Reading a helix-and-strand surface: one nanobody, one substitution at a time

A phenylalanine on a helix, greasy and aromatic, sits at the centre of the site in this handout. It belongs to the target, a DUF1922 domain-containing protein from the TACK group of archaea; the chain shown may be only one domain of it. The binder is a nanobody, a single antibody domain that makes contact through its loops (CDR1, CDR2 and CDR3) and some of its framework.

Target sequence: MEKVFGYVRNMQSYVVIKCPKCKGFLIAETNQKTKICPYCGVRITVNKAEKLAYADNVNEALTILKFLKMKRAEEKRQSH
Starting binder sequence: EVQLVESGGGLVQAGGSLRLSCVASGITVSKSGLAWYRQPPGNERDWVATIISGSTFYADSVKGRFTVSRDNAKNTLYLQMNSLEPEDTATYYCWDLNNDIWGQGTLVTVSS

This is the structural model for those sequences.
């Protein structure tokens, strides 16, 4: 396993994922094995989940969540 | 006071390239969610690209041709636009997601 500091930097602390059941956007720690979806309660296997973005800290992850929710709302408004 | 000032627009032939700049004051670009939007003549403002932390997001119509980036030392957001087409003609705006602040825009005209 490579121990170069750049490799560690590529593993940012947080990941924003999409719940496979309810499709909600949520934050997990990048190396977390499982996460309970806060919206529907399903157990998510993080390494198998659809990953949308990575972040260095929780505040950046929350900003990404805000953006993704905004885009979803805009797409619904424009779909008719 | 937060201010965003776009520059770098102009007239370019189809197939050409431009780089737009958005200089920020009152915020730190590296700590902000920032986006590019564009408004074609007579049309609504459309989302182009967003950068938050190390993550970038692109509208389908610009993927592979446009790249958003930033220079933290200059507190500046960039949009590199390659393979430009007449449909890219618009006023381009930068937007601060966190504060809901817009720049005044820079006009890009792509001629055939």
């Amino acid at each position: 396993m490579e121990k170069v500091f750049g490799y560690v930097r590529n593993m940012q602390s947080y990941v924003v994922i999409k719940c496979p059941k309810c499709k909600g956007f949520l934050i997990a720690e990048t190396n977390q094995k499982t996460k309970i979806c806060p919206y529907c309660g399903v157990r998510i296997t993080v390494n198998k989940a659809e990953k949308l973005a990575y972040a260095d800290n929780v505040n950046e992850a929350l900003t990404i969540l805000k953006f993704l929710k905004m885009k979803r709302a805009e797409e619904k408004r424009q779909s008719h | 006071e937060v201010q965003l000032v776009e520059s770098g627009g102009g007239l370019v032939q189809a197939g050409g390239s431009l780089r737009l700049s958005c200089v920020a004051s009152g915020i730190t670009v590296s700590k902000s969610g920032l986006a590019w939007y564009r408004q074609p003549p007579g049309n609504e403002r459309d989302w182009v690209a967003t950068i938050i932390s190390g993550s970038t997001f692109y509208a389908d119509s610009v993927k592979g041709r446009f790249t958003v980036s930033r220079d933290n030392a200059k507190n500046t957001l960039y949009l590199q636009m390659n393979s430009l087409e007449p449909e890219d003609t618009a006023t381009y705006y930068c937007w601060d997601l966190n504060n809901d602040i817009w720049g005044q825009g820079t006009l890009v005209t792509v001629s055939s």

Residues are numbered sequentially along each chain as shown, so the binder's numbers do not follow an antibody scheme. The structures and the outcomes here are all computed by a prediction model; no experiment has confirmed any of them.

The phenylalanine is the target's Phe67. Around it lie Thr63, Ile64 and Met70 on the helices, Ala53 and Tyr54 on a strand, and charged residues such as Glu60, Lys71 and Asp56. In the starting model, the binder's CDR2 covers much of this patch: Thr50, Ile52 and Phe57 all touch Phe67. Trp47 from the framework and Leu97 from CDR3 reach it too. Each mutant below is compared with the parent sequence, meaning the best design so far.

We begin with G33Y/S53L. Gly33, in CDR1, only brushes the target's Thr63, while Ser53, in CDR2, hydrogen-bonds to Glu60 and rests against it. For binding to the target, is this mutant an upgrade or a downgrade? A downgrade, by prediction. The model no longer settles on a dependable way to dock the binder, so there are no new contacts to read. The two substitutions arrive together, and neither can be blamed alone. The parent sequence is unchanged.

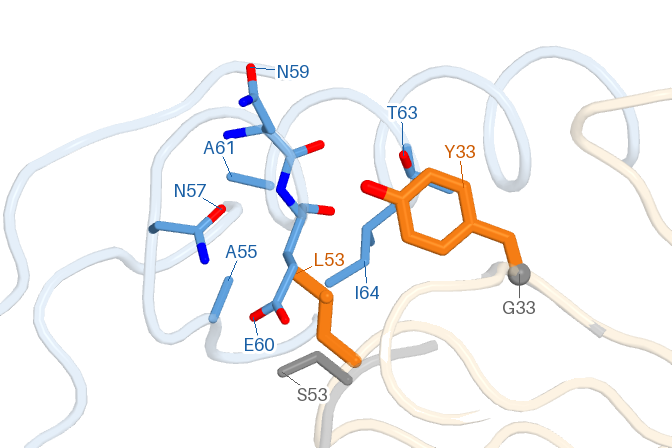
G33Y/S53L laid onto the earlier design's pose, with the old side chains in gray, the new ones in orange and target residues including Glu60, Thr63 and Ile64 in blue. Dashes in these pictures mark polar contacts in a single prediction; the text follows the consensus of the predictions, so the two can differ.

Next comes I52N, in CDR2. Ile52 lies against the target's Thr63, Ile64 and Phe67. Does the substitution hurt or help the binder's predicted binding? It hurts. Again the model finds no docking it trusts. A likely reason is that asparagine is polar, and so a poor match for the greasy Ile64 and Phe67. Ile52 stays.

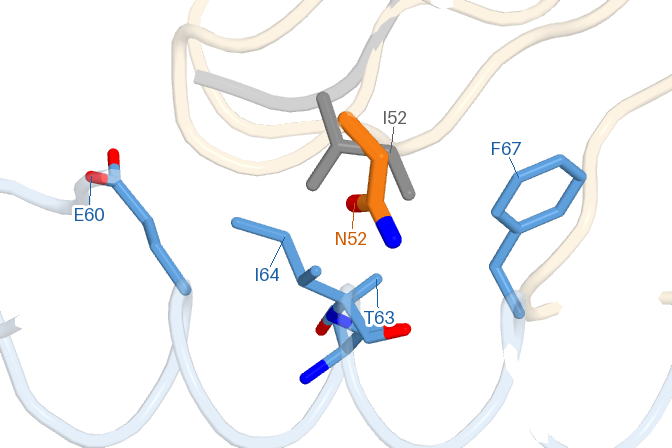
I52N laid onto the earlier design's pose, with the target's Glu60, Thr63, Ile64 and Phe67.

Now take T50F/G54R, both in CDR2. Thr50 touches Phe67; Gly54, with no side chain to offer, has no steady contact. Is the pair favourable or unfavourable for binding? Favourable, and the predicted gain is large. Phe50 still touches Phe67. Arg54 forms a salt bridge with the target's Asp56, hydrogen-bonds to the backbone of Asn10 and lies against Gln12. Opposite charges meeting at Asp56 probably help, though this mutant alone cannot divide the credit. Both substitutions enter the parent sequence.

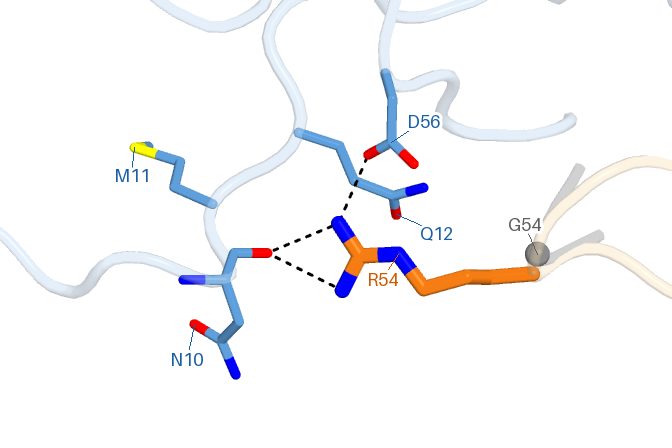
G54R, with the target's Asn10, Met11, Gln12 and Asp56.

With Phe50 in place, we try F50Y/S53T. Phe50 touches Phe67, and Ser53 now hydrogen-bonds to both Asp56 and Glu60. Claim: this mutant and the parent sequence bind the target about equally. True or false? False; the mutant is predicted to bind far worse. The model loses its confident docking, so the contacts cannot say which substitution does the damage. Neither is kept.

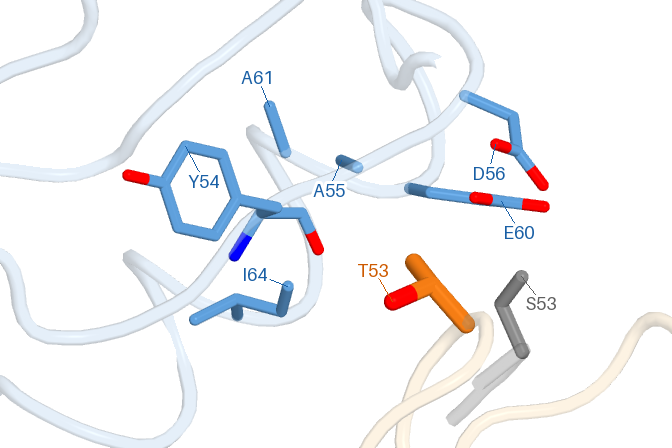
S53T laid onto the earlier design's pose, with target residues including Tyr54, Asp56 and Glu60.

Position 50 comes up again, this time with F50H alone. The residue replaced is the same Phe50, resting on the target's Phe67. Is the mutant an upgrade or a downgrade? A downgrade, and a large one in the model. No dependable docking emerges. Histidine's ring is polar, which probably suits a greasy phenylalanine less well. Phe50 remains in the parent sequence.

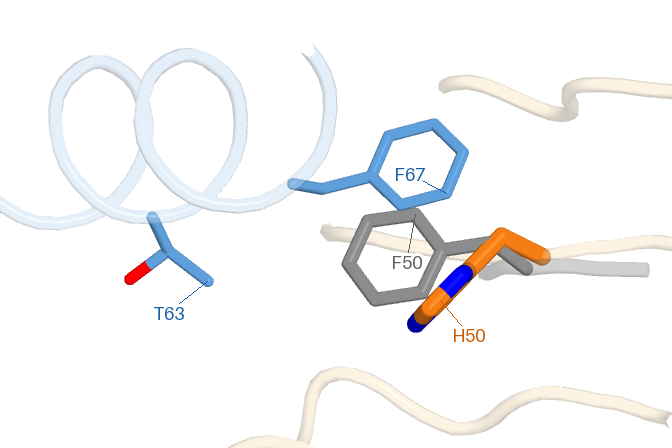
F50H, with the target's Thr63 and Phe67.

S53G removes a side chain altogether. Ser53 hydrogen-bonds to the target's Asp56 and Glu60 and lies against Glu60. Does losing it hurt or help? It helps, according to the prediction. Gly53 merely grazes Glu60, so the listed contacts shrink while the outcome improves, and they do not explain why. Gly53 joins the parent sequence.

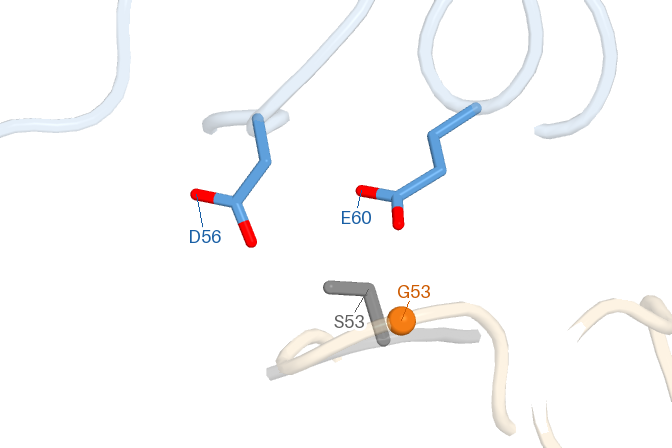
S53G, with the target's Asp56 and Glu60.

The I52V/N98H mutant pairs CDR2 with CDR3. Ile52 now rests on Glu60, Thr63 and Ile64; Asn98 lightly touches Thr63 and Lys66. Favourable or unfavourable? Neither; it looks neutral in the model. Val52 keeps all three of isoleucine's contacts, probably because it is also greasy and branched. His98 just reaches Lys66. Two hydrogen bonds disappear elsewhere, from Tyr37 to Glu74 and from Arg54 to the backbone of Asn10. The parent sequence stands.

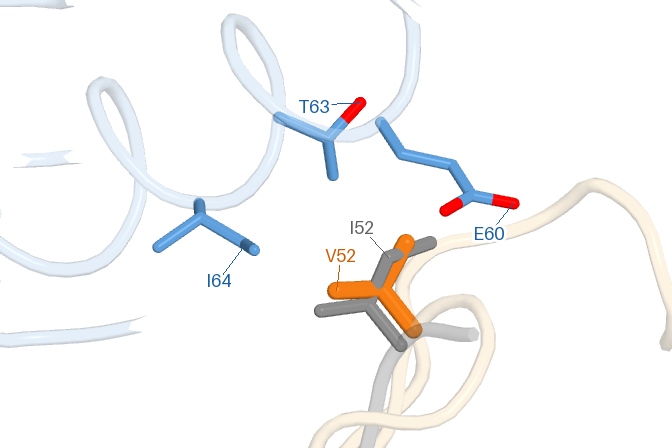
I52V, with the target's Glu60, Thr63 and Ile64.

F50Y now appears by itself, again replacing a ring that sits on Phe67. Claim: the mutant and the parent sequence bind about equally. True or false? False; the mutant is predicted to bind worse. Tyr50 still touches Phe67, so the contact list does not account for the drop. Tyrosine's added hydroxyl makes its ring more polar, which may be part of the cost. Phe50 stays.

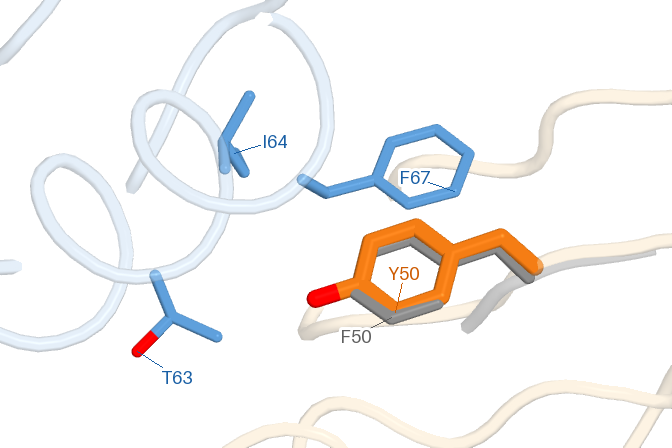
F50Y, with the target's Thr63, Ile64 and Phe67.

I52R/S55P changes two CDR2 positions. Ile52 touches Glu60, Thr63 and Ile64, and Ser55 hydrogen-bonds to the backbone of the target's Tyr54. Is this an upgrade or a downgrade? A downgrade, by prediction. Arg52 keeps its neighbours and adds a salt bridge to Glu60, but Pro55 gives up the hydrogen bond and touches Ala53 instead. The bond from Tyr37 to Glu74 also goes. Proline's side chain cannot hydrogen-bond, which may contribute, but the pair cannot be separated. Neither substitution is carried forward.

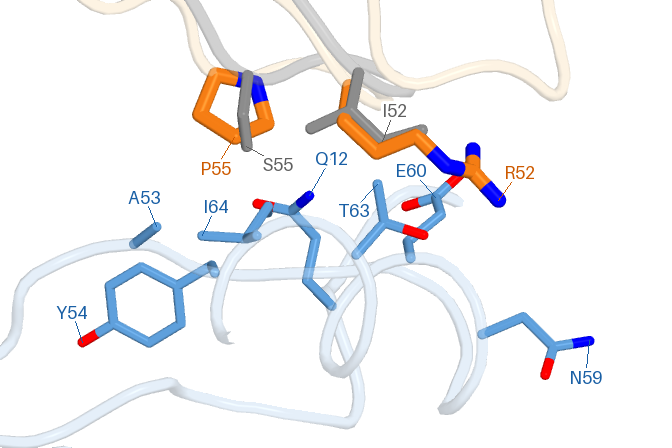
I52R/S55P, with target residues including Ala53, Tyr54, Glu60 and Ile64.

F50T restores the starting residue at position 50, in place of the Phe50 that touches Phe67. Does it hurt or help? Neither; predicted binding is about the same. Thr50 also touches Phe67. Ile52 gains contact with Phe67 and loses Glu60, while Leu97 picks up Met70. These small exchanges may balance out. The parent sequence keeps Phe50.

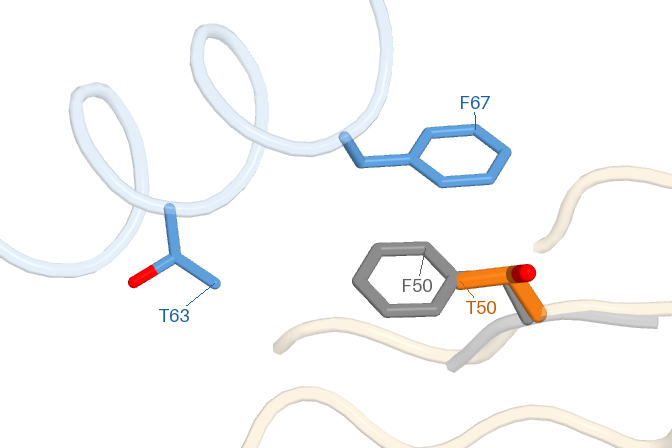
F50T, with the target's Thr63 and Phe67.

In F50V/F57Y, Phe50 touches Phe67, and Phe57 lies against Ala53, Ile64 and Phe67. Favourable or unfavourable? Unfavourable, in the model. Val50 holds on to Phe67, but Tyr57 keeps only Phe67 of its three neighbours. Leu97, through its backbone, and Asn98 gain hydrogen bonds to Lys66 and Thr63. Against that, Ser55 loses its bond to the backbone of Tyr54, Tyr37 loses Glu74, and Asp46 comes close to Glu74, where like charges probably repel. The shares of the two substitutions remain unknown, and neither is kept.

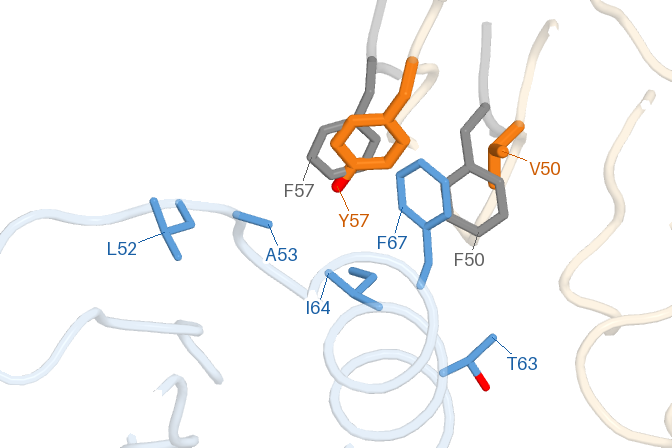
F50V/F57Y, with target residues including Ala53, Ile64 and Phe67.

S55T/F57M works at the same end of CDR2. Ser55 hydrogen-bonds to the backbone of Tyr54; Phe57 touches Ala53, Ile64 and Phe67. Claim: this mutant and the parent sequence bind about equally. True or false? False; the mutant is predicted to bind better. Thr55 keeps the bond to Tyr54, adds one to Gln12 and rests on Ile64. Met57 touches Phe67 and Leu68. Further off, Glu44 and the backbone of Arg45 hydrogen-bond to Gln78, and Trp95 reaches Phe67. Threonine keeps serine's hydroxyl and adds a methyl group, which probably helps, but methionine's share is unknown. Both enter the parent sequence.

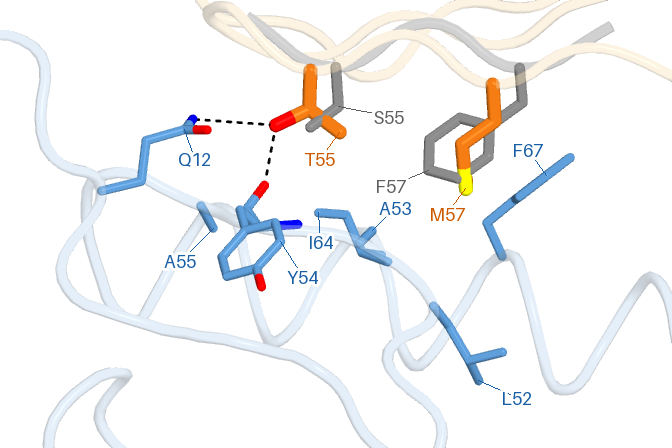
S55T/F57M, with target residues including Gln12, Tyr54, Ile64 and Phe67.

F50Y/T55S follows. Phe50 touches Phe67, while Thr55 bonds to Gln12 and the backbone of Tyr54 and rests on Ile64. Upgrade or downgrade? A downgrade, predicted to be large. Tyr50 touches Ile64 and Phe67, but Ser55 keeps only the bond to Tyr54. Contacts from Tyr37 to Glu74, from the backbone of Arg45 to Gln78 and from Arg54 to Asn10 also vanish. The smaller serine side chain may explain the lost contact with Ile64; the overall drop belongs to the pair. Phe50 and Thr55 stay.

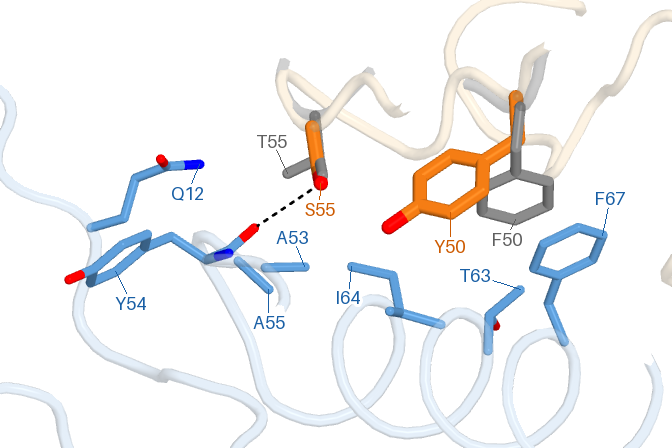
F50Y/T55S, with target residues including Gln12, Tyr54, Ile64 and Phe67.

S32A/G33A moves to CDR1. Ser32 has no steady contact with the target, and Gly33 only skims Thr63. Does the mutant hurt or help? Neither, as far as the model can tell. Ala32 and Ala33 behave much as their predecessors did, while Glu44 rests on Gln78 and Met57 on Ala53. With so little contact at either position, a small effect is unsurprising. The parent sequence does not change.

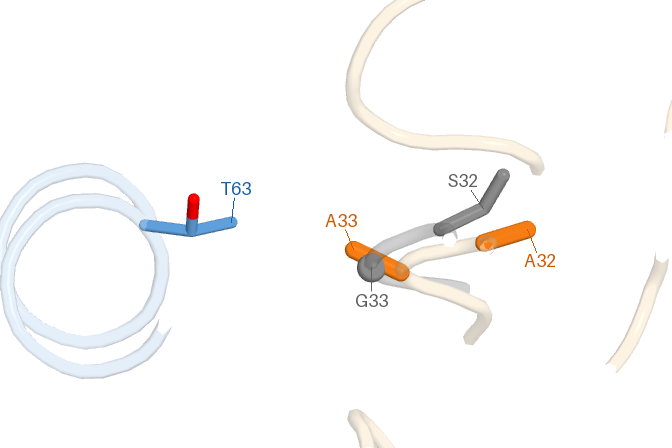
S32A/G33A, with the target's Thr63.

Then F50Y/M57Y places two tyrosines in CDR2. Phe50 touches Phe67, and Met57 touches Phe67 and Leu68. Favourable or unfavourable? Unfavourable, by a large predicted margin. Both tyrosines touch Phe67, and Tyr57 adds Ala53 but drops Leu68. Leu97 gains a backbone hydrogen bond to Lys66, and Trp95 loses Phe67. These modest exchanges do not explain so large a fall. Both substitutions are dropped.

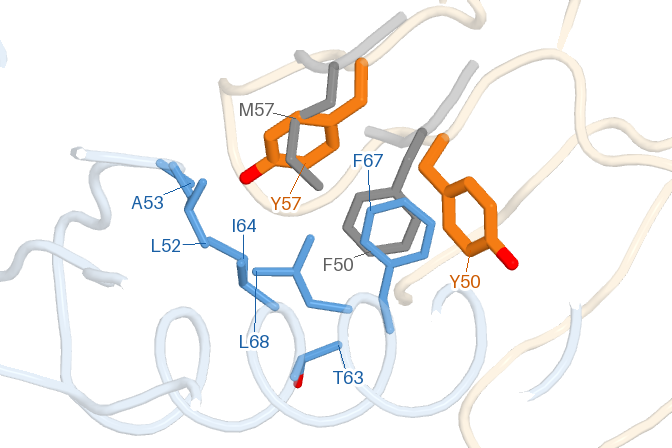
F50Y/M57Y, with target residues including Ala53, Ile64, Phe67 and Leu68.

G33A is now tested without its CDR1 partner. Gly33 makes only a faint contact with Thr63. Claim: the mutant and the parent sequence bind about equally. True or false? True; the prediction puts them level. Ala33 touches Thr63 just as faintly. Glu44 again rests on Gln78 and Met57 on Ala53, while Tyr37 loses its hydrogen bond to Glu74. One added methyl group seems to matter little here. Gly33 is retained.

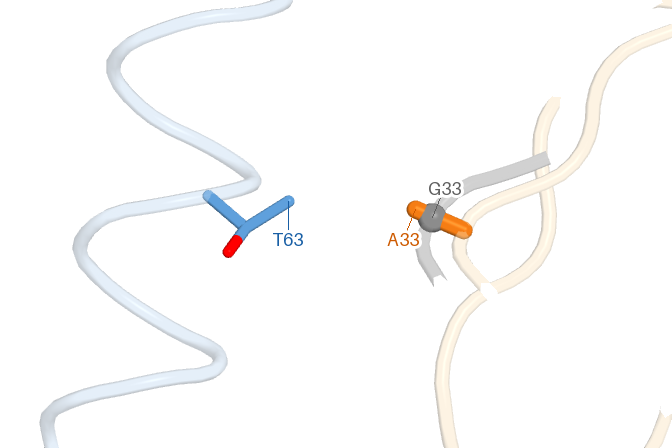
G33A, with the target's Thr63.

R54E reverses a charge. Arg54 forms the salt bridge with Asp56, hydrogen-bonds to the backbone of Asn10 and lies against Asn10 and Gln12. Is the mutant an upgrade or a downgrade? A downgrade, and a large one by prediction. The model no longer offers a dependable docking. Glutamate would bring a negative charge towards the negative Asp56, so repulsion is a likely reason. Arg54 stays.

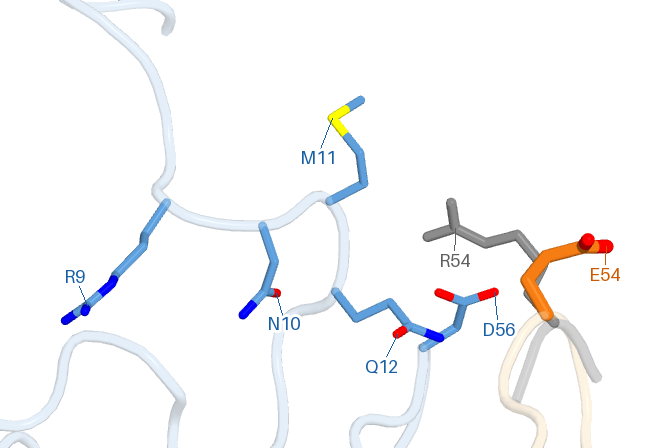
R54E, with the target's Arg9, Asn10, Met11, Gln12 and Asp56.

L97M swaps one greasy side chain for another in CDR3. Leu97 rests on the target's Lys66, Phe67 and Met70. Does this hurt or help? Neither; predicted binding is about the same. Met97 keeps Lys66 and Phe67 and trades Met70 for Thr63. Arg54 also rests on Asp56, and Met57 on Ile64. The similar size and greasiness of the two residues probably explain the tie. Leu97 is kept.

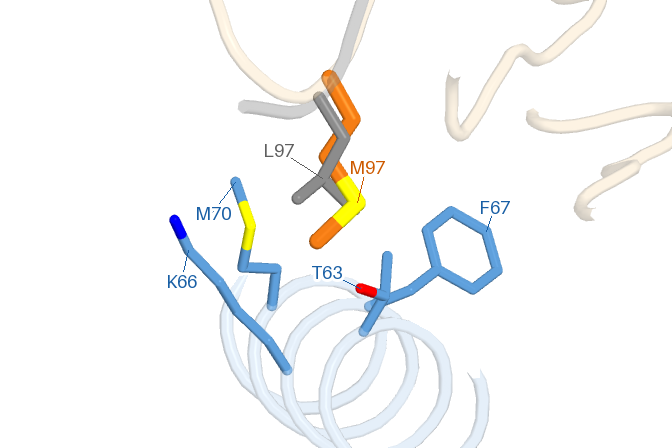
L97M, with the target's Thr63, Lys66, Phe67 and Met70.

F50T/I52A trims two CDR2 side chains. Phe50 touches Phe67; Ile52 touches Glu60, Thr63 and Ile64. Favourable or unfavourable? Unfavourable, with a large predicted loss. Thr50 keeps Phe67, but Ala52 reaches only Ile64. Glu44 and the backbone of Arg45 lose their bonds to Gln78, and Arg54 loses Asn10. F50T alone looked neutral in an earlier parent sequence, so the shorter side chain at position 52 is the likelier culprit, though not a proven one. The parent sequence stands.

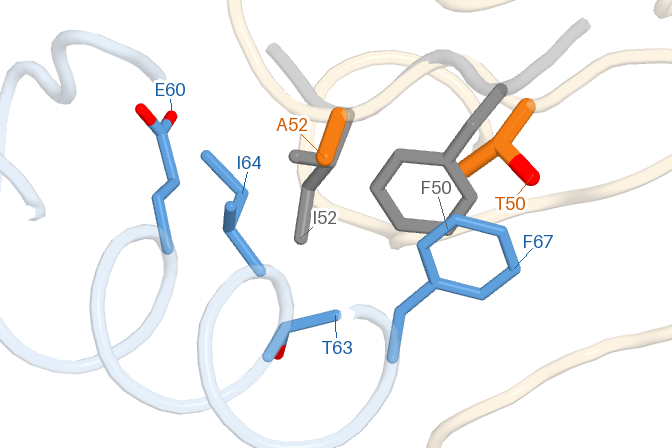
F50T/I52A, with the target's Glu60, Thr63, Ile64 and Phe67.

The best design overall is therefore the parent sequence set by S55T/F57M. It differs from the start by T50F, S53G, G54R, S55T and F57M, and its predicted binding is far better.

Final binder sequence: EVQLVESGGGLVQAGGSLRLSCVASGITVSKSGLAWYRQPPGNERDWVAFIIGRTTMYADSVKGRFTVSRDNAKNTLYLQMNSLEPEDTATYYCWDLNNDIWGQGTLVTVSS

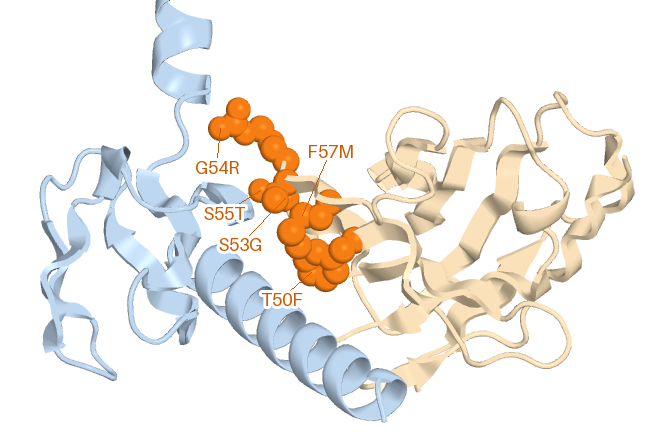
The whole final complex, with the target in pale blue, the binder in pale orange and the side chains that differ from the start as orange spheres.

What does this target want from a binder? The predictions favor a greasy CDR2 surface over Phe67 and Ile64, with a positive charge at its edge. Position 54 favors arginine, facing Asp56: it arrives with T50F in a large gain, and replacing it with glutamate alone is costly. Avoid an acidic side chain there.

Position 52 favors a branched, greasy residue. Isoleucine serves well, and valine looks equivalent when paired with N98H. Asparagine alone is unfavourable; arginine and alanine also look poor, but only in pairs.

Position 50 accepts phenylalanine or threonine, while the polar rings of tyrosine and histidine are best avoided. Position 53 favors glycine over serine, for reasons the contacts do not show. Position 55 favors a side chain with a hydroxyl, most likely threonine, which can reach Tyr54's backbone, Gln12 and Ile64. Position 57 works with methionine or phenylalanine; tyrosine does badly there, but always alongside a change at position 50.

In CDR3, position 97 needs a greasy side chain, and leucine and methionine look interchangeable. Alanine at position 33 makes little difference. Trp47 and Trp95 also touch the Phe67 region, but neither is varied here, so their importance remains an open question.